# Designing a minibinder for a DUF3881 family protein

The surface in question combines strands, their connecting loops and neighbouring helices on a DUF3881 family protein from Desulfurobacteriaceae. All structures and outcomes here are computed predictions, and real binding may differ.

Target sequence: MDDSFSILELDKKELCSLAEERGQEIEIAHYVFDDLLDSQEKLICKRFEADEDFSIFSYFLQKESRSIFPKKEEKSLGCYIAYKNGVVYTFEDFNFKIQSLEEFTLLVEAVEIATGNTFFFELCNLCELPERLSSEHIVHLSLYSKEVRKLEPLIHFDQIADEHKEILKLAVKNNDKAIEKLERDLGERETQRLIDEFKSKPEEIFDTYIFSRSNNYSVVGVVTFFKKVTFESRELFSINIIAEDMELNVLTPVYLDLTDGDRIFVNGKMFGIVNI

Starting binder: DDDDDDEELFAGGLRLSFRRNRNGTRSFRLYDDDDEYFHFYRRRHGEDDLDDDELDELEALLEYLSHHHHHHGGDDDDDLFRLFLSELRQFFLR

Folding the sequences together gives this model.
Amino acid sequence: MDDSFSILELDKKELCSLAEERGQEIEIAHYVFDDLLDSQEKLICKRFEADEDFSIFSYFLQKESRSIFPKKEEKSLGCYIAYKNGVVYTFEDFNFKIQSLEEFTLLVEAVEIATGNTFFFELCNLCELPERLSSEHIVHLSLYSKEVRKLEPLIHFDQIADEHKEILKLAVKNNDKAIEKLERDLGERETQRLIDEFKSKPEEIFDTYIFSRSNNYSVVGVVTFFKKVTFESRELFSINIIAEDMELNVLTPVYLDLTDGDRIFVNGKMFGIVNI
Amino acid sequence: DDDDDDEELFAGGLRLSFRRNRNGTRSFRLYDDDDEYFHFYRRRHGEDDLDDDELDELEALLEYLSHHHHHHGGDDDDDLFRLFLSELRQFFLR
Repeated sequence: MDDSFSILELDKKELCSLAEERGQEIEIAHYVFDDLLDSQEKLICKRFEADEDFSIFSYFLQKESRSIFPKKEEKSLGCYIAYKNGVVYTFEDFNFKIQSLEEFTLLVEAVEIATGNTFFFELCNLCELPERLSSEHIVHLSLYSKEVRKLEPLIHFDQIADEHKEILKLAVKNNDKAIEKLERDLGERETQRLIDEFKSKPEEIFDTYIFSRSNNYSVVGVVTFFKKVTFESRELFSINIIAEDMELNVLTPVYLDLTDGDRIFVNGKMFGIVNI
Repeated sequence: DDDDDDEELFAGGLRLSFRRNRNGTRSFRLYDDDDEYFHFYRRRHGEDDLDDDELDELEALLEYLSHHHHHHGGDDDDDLFRLFLSELRQFFLR
């Protein structure tokens, strides 16, 4: 299972050790974990401010020992790297979908108040939420991905003359008479281009879309802004896109030769960091 | 309230929930055994409410997906994803 470090091609062991050794300890007060903990267990988090752009959150299960050797026993549960410069959203109606401590995934479902859209994301700093939630919380979201690619320009189906729409549907299914009709009307090159554009590639049929399964997102969007982000001598790329009237940030180790307005496909996982 | 905005259709263990968001997009959520399987956002050109013909099309879509999902028996998410997206294309291209 890919995590925040592996998607970004970062060394999880090295970076999480920094948070373990140098991080600020935060005891978690949020009740979402009450059903997962025994009475002698508590969940703690260590926050390490790695640089201006990234924070690392390492989570531990701490048990009180009653042995003759007075020591604290800690078990590592999970670790997140959070990008602080994602797109900013205000969320309400948080629903926490944390199922176990063994598969430690801080999954959240929440509603973005401006649009009413539901988002799924792993909340990197869940430990910093207050015991009693406010009605609204501000979260920076980024889609971490190593599956990004530039797409060719798309002929919108709406831009096709009405008289040709039904014929094109048949031509895409290799109907010879439909193909001949389009060739007579548009020429062979344009006909072949239209057929190729609309043949059986769902991710290339729509101009943009947002599709998710839990916090796994597949998105086609239009690039509005991009920049290089350096972390621990590694180059990452922060790409803002618009899809379905929503702005999204993509964080990826993959270099793309982008121009503003390019259409890209992204498949990745959504991660967030909440403002305190 | 939120219940007024959501409509649901059922077929063969699948549930399709749909609503119009505040920004004019439509959300389609496909569930399998109470787990959200897919969530799709698309801007819809046209009126707020679905008419009876559109609801019939969504029911037919859900029945088709249920039949395909039931017969496969496997966990090939890419096949179901491609089928769902392809059928939604037909719905939005009207």

The 94-residue binder begins without a reliably predicted position on the target. Each trial is compared with the working design, the best so far. Edits are always in the binder, and residues numbered above 100 belong to the target.

## The fourth strand and second helix

Q: What does H39L + L85I do?

A: Predicted binding is essentially unchanged, and the starting binder stays. L39, on the fourth strand, finds no consistent partner. I85, on the second helix, rests against target F211, but the nonpolar contact brings no evident gain.

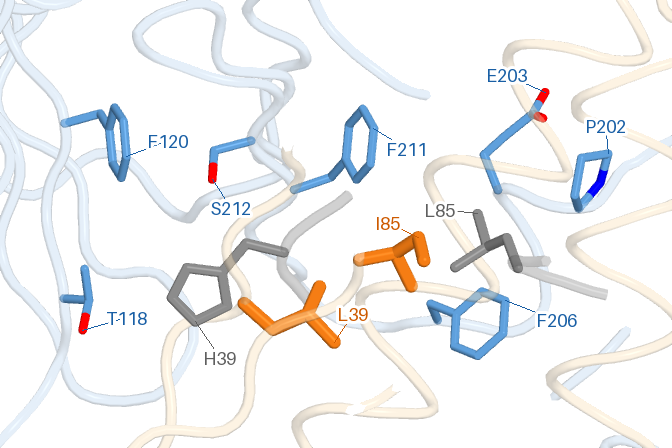
H39L + L85I near target T118, F206 and F211, with old side chains gray, new ones orange and target residues blue. Throughout, dashed lines are the polar contacts of just the one model drawn; a bond that most other predictions lack is treated as absent in the text.

Q: How does F38L + D77E fare?

A: The pair is inferior by the score and is dropped. The binder has no dependable placement before or after, so contacts cannot explain the decline.

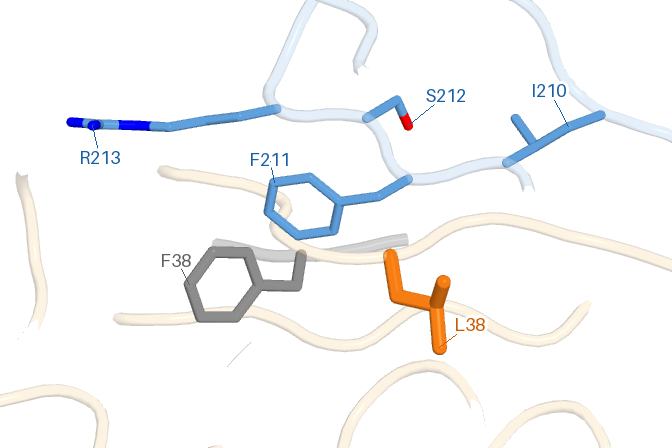
F38L beside target I210, F211, S212 and R213.

Q: What about H39Q + D77E?

A: This is predicted to improve binding and becomes the working design. The binder now settles into a defined position. Q39 hydrogen-bonds to the backbone of target T118 and pairs backbone to backbone with S212, while E77 forms a salt bridge with R213. Since D77E also appears in trial 2, position 39 or 38 probably makes the difference. Glutamine's amide can form hydrogen bonds that leucine cannot.

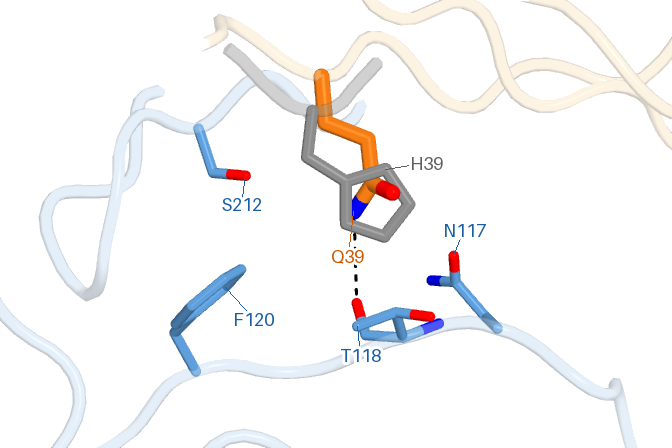
H39Q among target N117, T118, F120 and S212.

## Around target F206 and E244

Q: What follows from N21Q + Y41I + R89L?

A: The edits are expected to help, and all are kept. Loop residue 21 goes from grazing target T115 and G116 to lying against N117. I41 retains the tyrosine's backbone pairing with I210 and contact with E244, but gives up packing on N117, I210 and M246. On the second helix, R89 lies against I205 and F206, whereas L89 meets P202, F206 and Y209. Leucine plausibly suits this nonpolar patch better than a charged residue, though no edit is isolated.

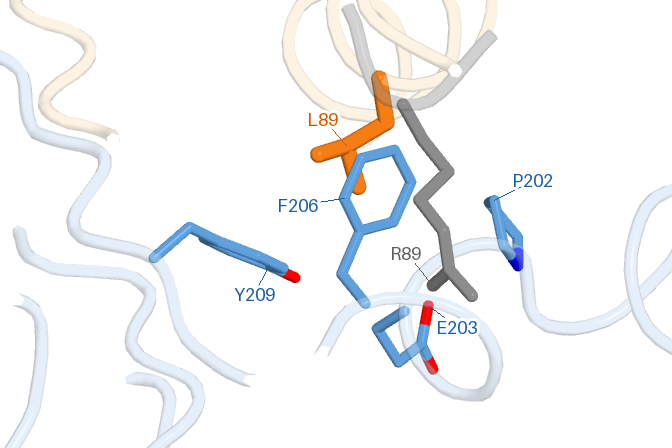
R89L near target P202, F206 and Y209, with the old binder laid onto the new pose.

Q: What is the effect of R42K + S66A?

A: The result is superior by the score and carries forward. On the fourth strand, K42 preserves arginine's salt bridge with target D207 and hydrogen bond to the T208 backbone. It loses contact with F206 but adds a salt bridge with E244. Bridging both acids may outweigh the contacts that binder N23, T25 and I41 lose with E244. Position 66 has no lasting target contact either way.

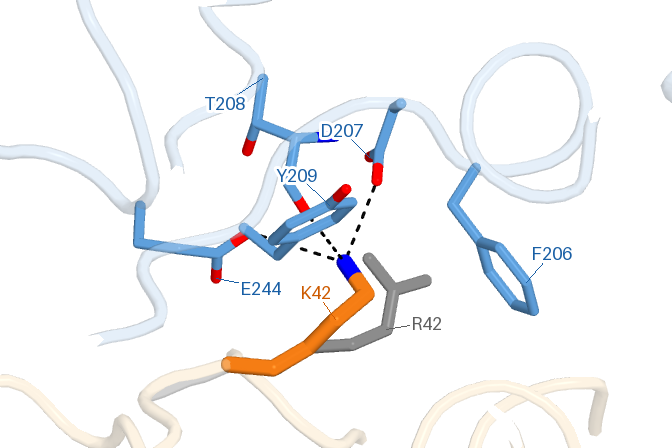
R42K with target F206, D207, T208 and E244.

Q: Does L9F + T25V matter?

A: It is predicted to be harmless but no gain, so it is not kept. Position 9, on the first strand, makes no steady contact. Loop residue T25 only brushes target N117 and E244, and valine only brushes E244.

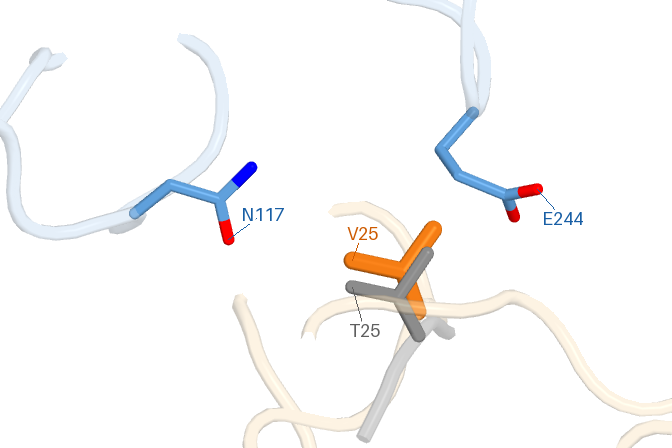
T25V near target N117 and E244.

## The target helices and flanking loops

Q: What happens with Y64D + Q90L?

A: Binding is predicted to improve, and both edits join the working design. On the first helix, Y64 has no regular partner, while D64 forms a salt bridge with target K173. Position 90 trades a backbone hydrogen bond to K169 for leucine packing against K169, V172 and F198. Charge pairing and nonpolar burial could each contribute.

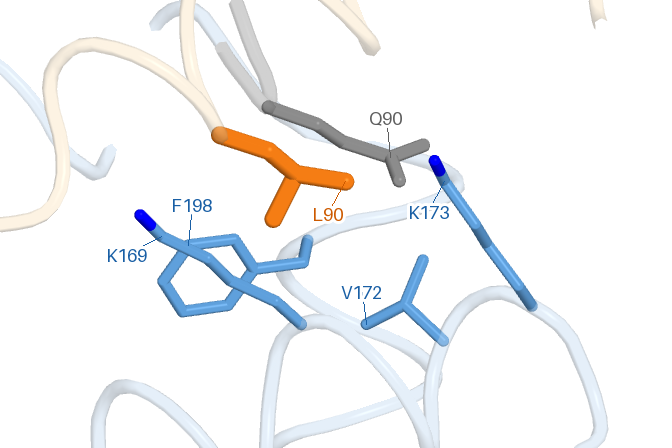
Q90L facing target K169, V172, K173 and F198.

Q: What comes of R22M + K42Q?

A: This is expected to hurt greatly and is rejected. Where R22 skims the target loop at I113 to T115, M22 gains packing and a backbone hydrogen bond with T115. Neutral Q42, however, loses the salt bridges to D207 and E244 and the bond to T208. Binder L90 and L93 also slip off K169 and K165, respectively. The missing charge at 42 is the likeliest cause.

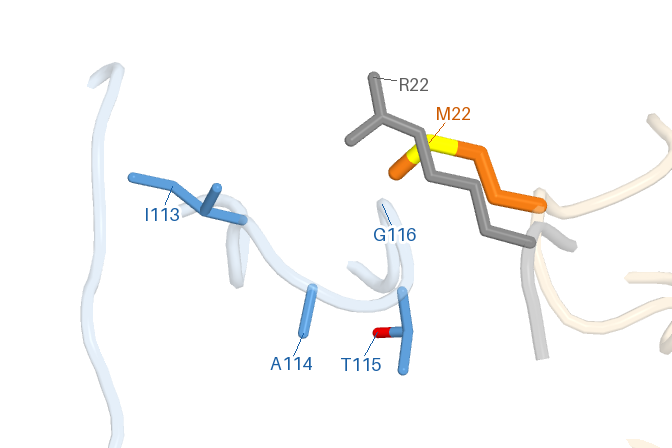
R22M along target I113, A114, T115 and G116.

Q: And K42E + D64E + L90Q?

A: The set is predicted to impair binding severely and is discarded. E42 brings negative charge toward an acidic site and retains only a glancing contact with target E244. E64 loses aspartate's salt bridge with K173, as does the unedited binder E87. Q90 gives up leucine's packing on K169, V172 and F198. Any of these losses could matter, although position 42 again loses its positive charge.

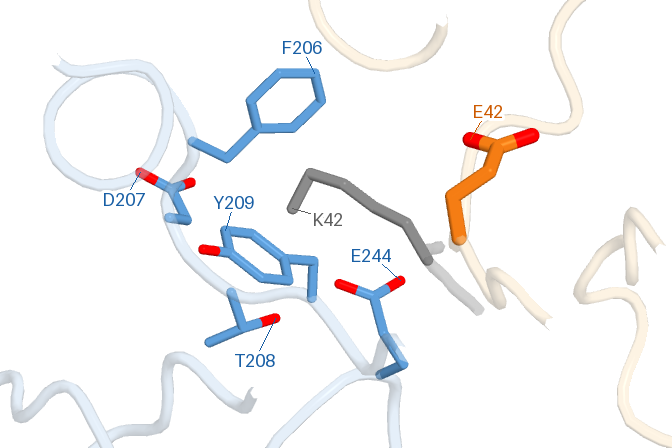
K42E near target D207, T208, Y209 and E244.

Q: How does E77Y + L93Y compare?

A: It is about level by the score, so the working design stands. Y77 still lies against target R213 but cannot form the salt bridge. Near the binder's end, Y93 keeps most of leucine's contacts, loses L168, reaches I205 and F206, and hydrogen-bonds to the F157 backbone. Binder E57 loses its salt bridge with K169. Gains and losses may cancel.

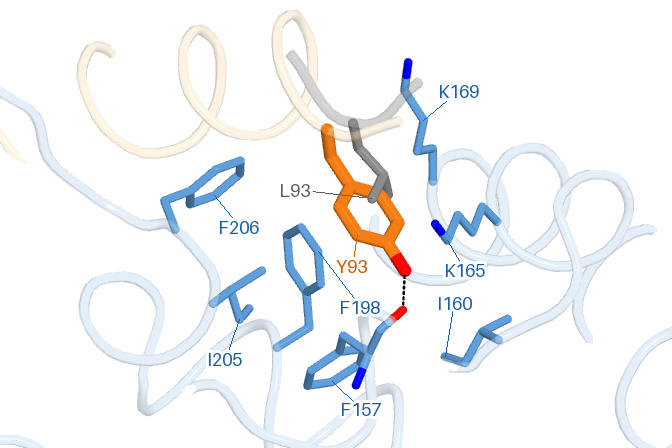
L93Y among target F157, K165, K169, F198 and F206.

## Along target F211 to R213

Q: What does R19K + L85Q change?

A: The pair is predicted to be helpful and is adopted. Loop position 19 has no persistent contact with either residue. Q85 keeps leucine's contact with target F211 but loses Y209. Elsewhere, binder F81 gains packing on S212 and R213, I41 regains E244, and F38 leaves F211. The edited residues' own contacts do not explain the gain.

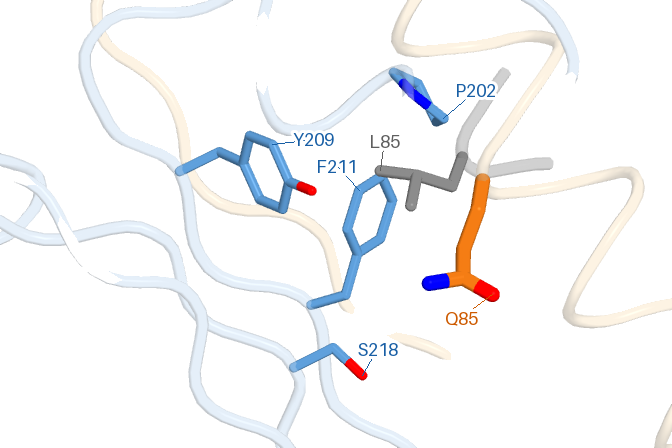
L85Q near target P202, Y209, F211 and S218.

Q: Where does E77L + F81Y lead?

A: It is superior by the score and becomes the working design. By now position 77 scarcely reaches target R213, as glutamate or leucine. Y81 leaves F211 but stays against S212 and R213, and adds a hydrogen bond to the S212 backbone. Tyrosine's hydroxyl is a plausible source of the gain, though the edits are not separated.

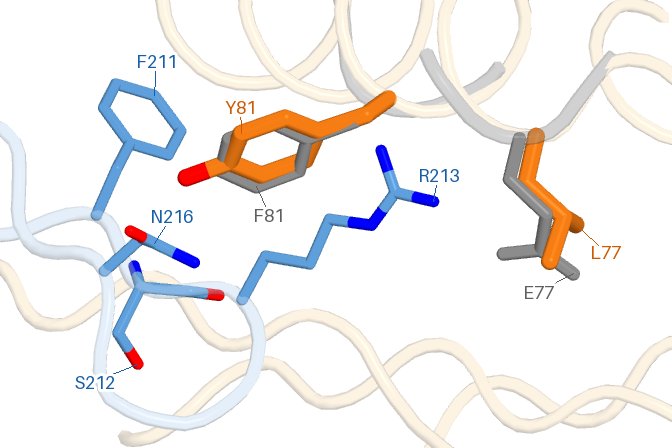
F81Y and E77L beside target F211, S212, R213 and N216.

## The charged rim

Q: What is the result of T25R + L77Q?

A: Predicted binding hardly moves, and neither edit is retained. Unlike the loosely placed threonine, R25 hydrogen-bonds to the backbone of target E244 and forms a salt bridge with D245. Q77 remains marginal to R213, and binder Q21 loses N117. The new polar contacts may only repay the cost of displacing water.

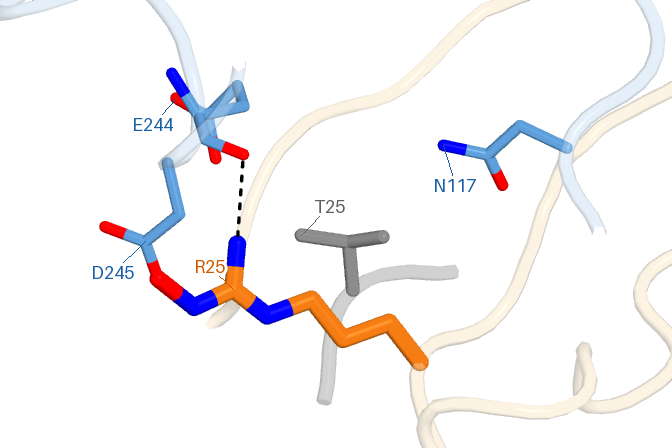
T25R near target N117, E244 and D245.

Q: What about R43A + R94S?

A: The pair is predicted to be harmless, without displacing the working design. A43 keeps the backbone hydrogen bond to target E244 but loses the salt bridge with D245. At the binder's end, arginine bonds to K165 through the backbone and pairs with E166, but sits near the like-charged K169. Serine instead hydrogen-bonds to E166 and K169. Relieved repulsion may offset the lost salt bridges.

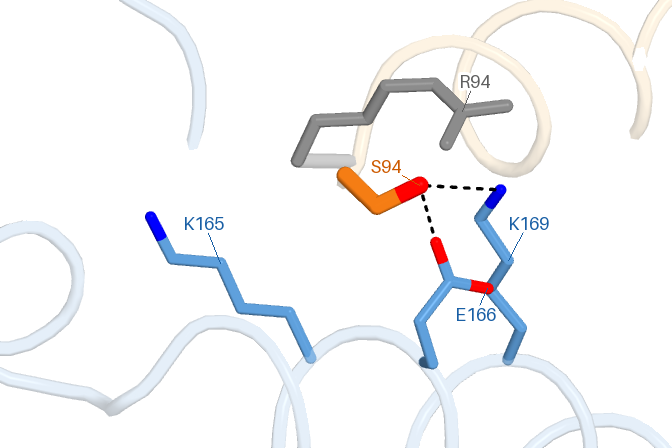
R94S with target K165, E166 and K169.

## The surface around target F198

Q: How does I41F + L89A + L93F turn out?

A: It is expected to hurt and is set aside. F41 keeps the backbone pairing with target I210, exchanging contact with E244 for packing on N117 and I210. A89 still meets F198 and F206 but no longer reaches P202, Y209 or F211. F93 swaps F206 for K165 and F198, and binder E57 loses its bridge to K169. Underfilling at 89 is a reasonable suspect, but is not tested alone.

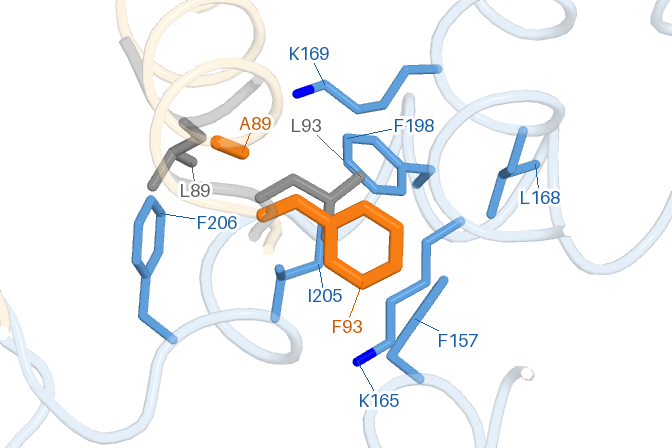
L93F and L89A amid target F157, L168, F198 and F206.

Q: What does S86A + L90F do?

A: Binding is predicted to be impaired, so the edits are dropped. A86 loses serine's faint contact with target F198. F90 touches the same residues as leucine: K169, V172, K173 and F198. Binder F40 loses Y209 and L88 loses F211, suggesting that the larger ring may disturb nearby packing.

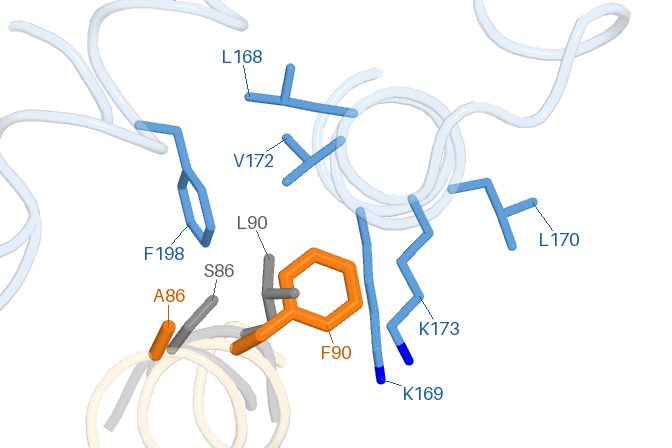
L90F and S86A near target K169, V172, K173 and F198.

## The whole interface

The best design comes from trial 12. It is far superior to the start by the score, with a confidently predicted interface.

Final binder: DDDDDDEELFAGGLRLSFKRQRNGTRSFRLYDDDDEYFQFIKRRHGEDDLDDDELDELEALLEDLAHHHHHHGGDDLDDLYRLFQSELLLFFLR

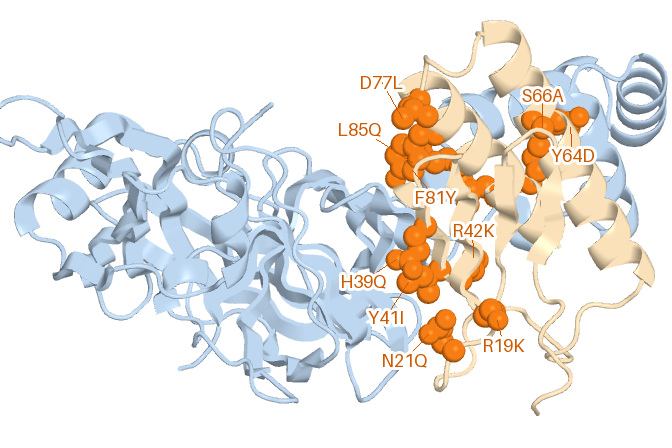
The final complex, with the target pale blue, the binder pale orange and side chains that differ from the start as orange spheres.

Q: What does this target want from a binder?

A: The predictions favor a binder strand paired with target I210 and S212, with glutamine at 39 reaching the T118 backbone and lysine at 42 between D207 and E244. They favor leucines at 89, 90 and 93 over the nonpolar surface that includes target F157, V172, F198 and F206, though 93 appears to tolerate tyrosine. Binder F40, F84, Q85 and L88 cover F211, tyrosine at 81 bonds to the S212 backbone, and acidic residues at 57, 64 and 87 meet K169 and K173.

The predictions argue most strongly against a neutral or acidic residue at 42, and more tentatively against alanine at 89 or glutamine or phenylalanine at 90. Extra salt bridges at the rim bring no dependable gain. Because every trial combines edits, each single-position preference remains an inference.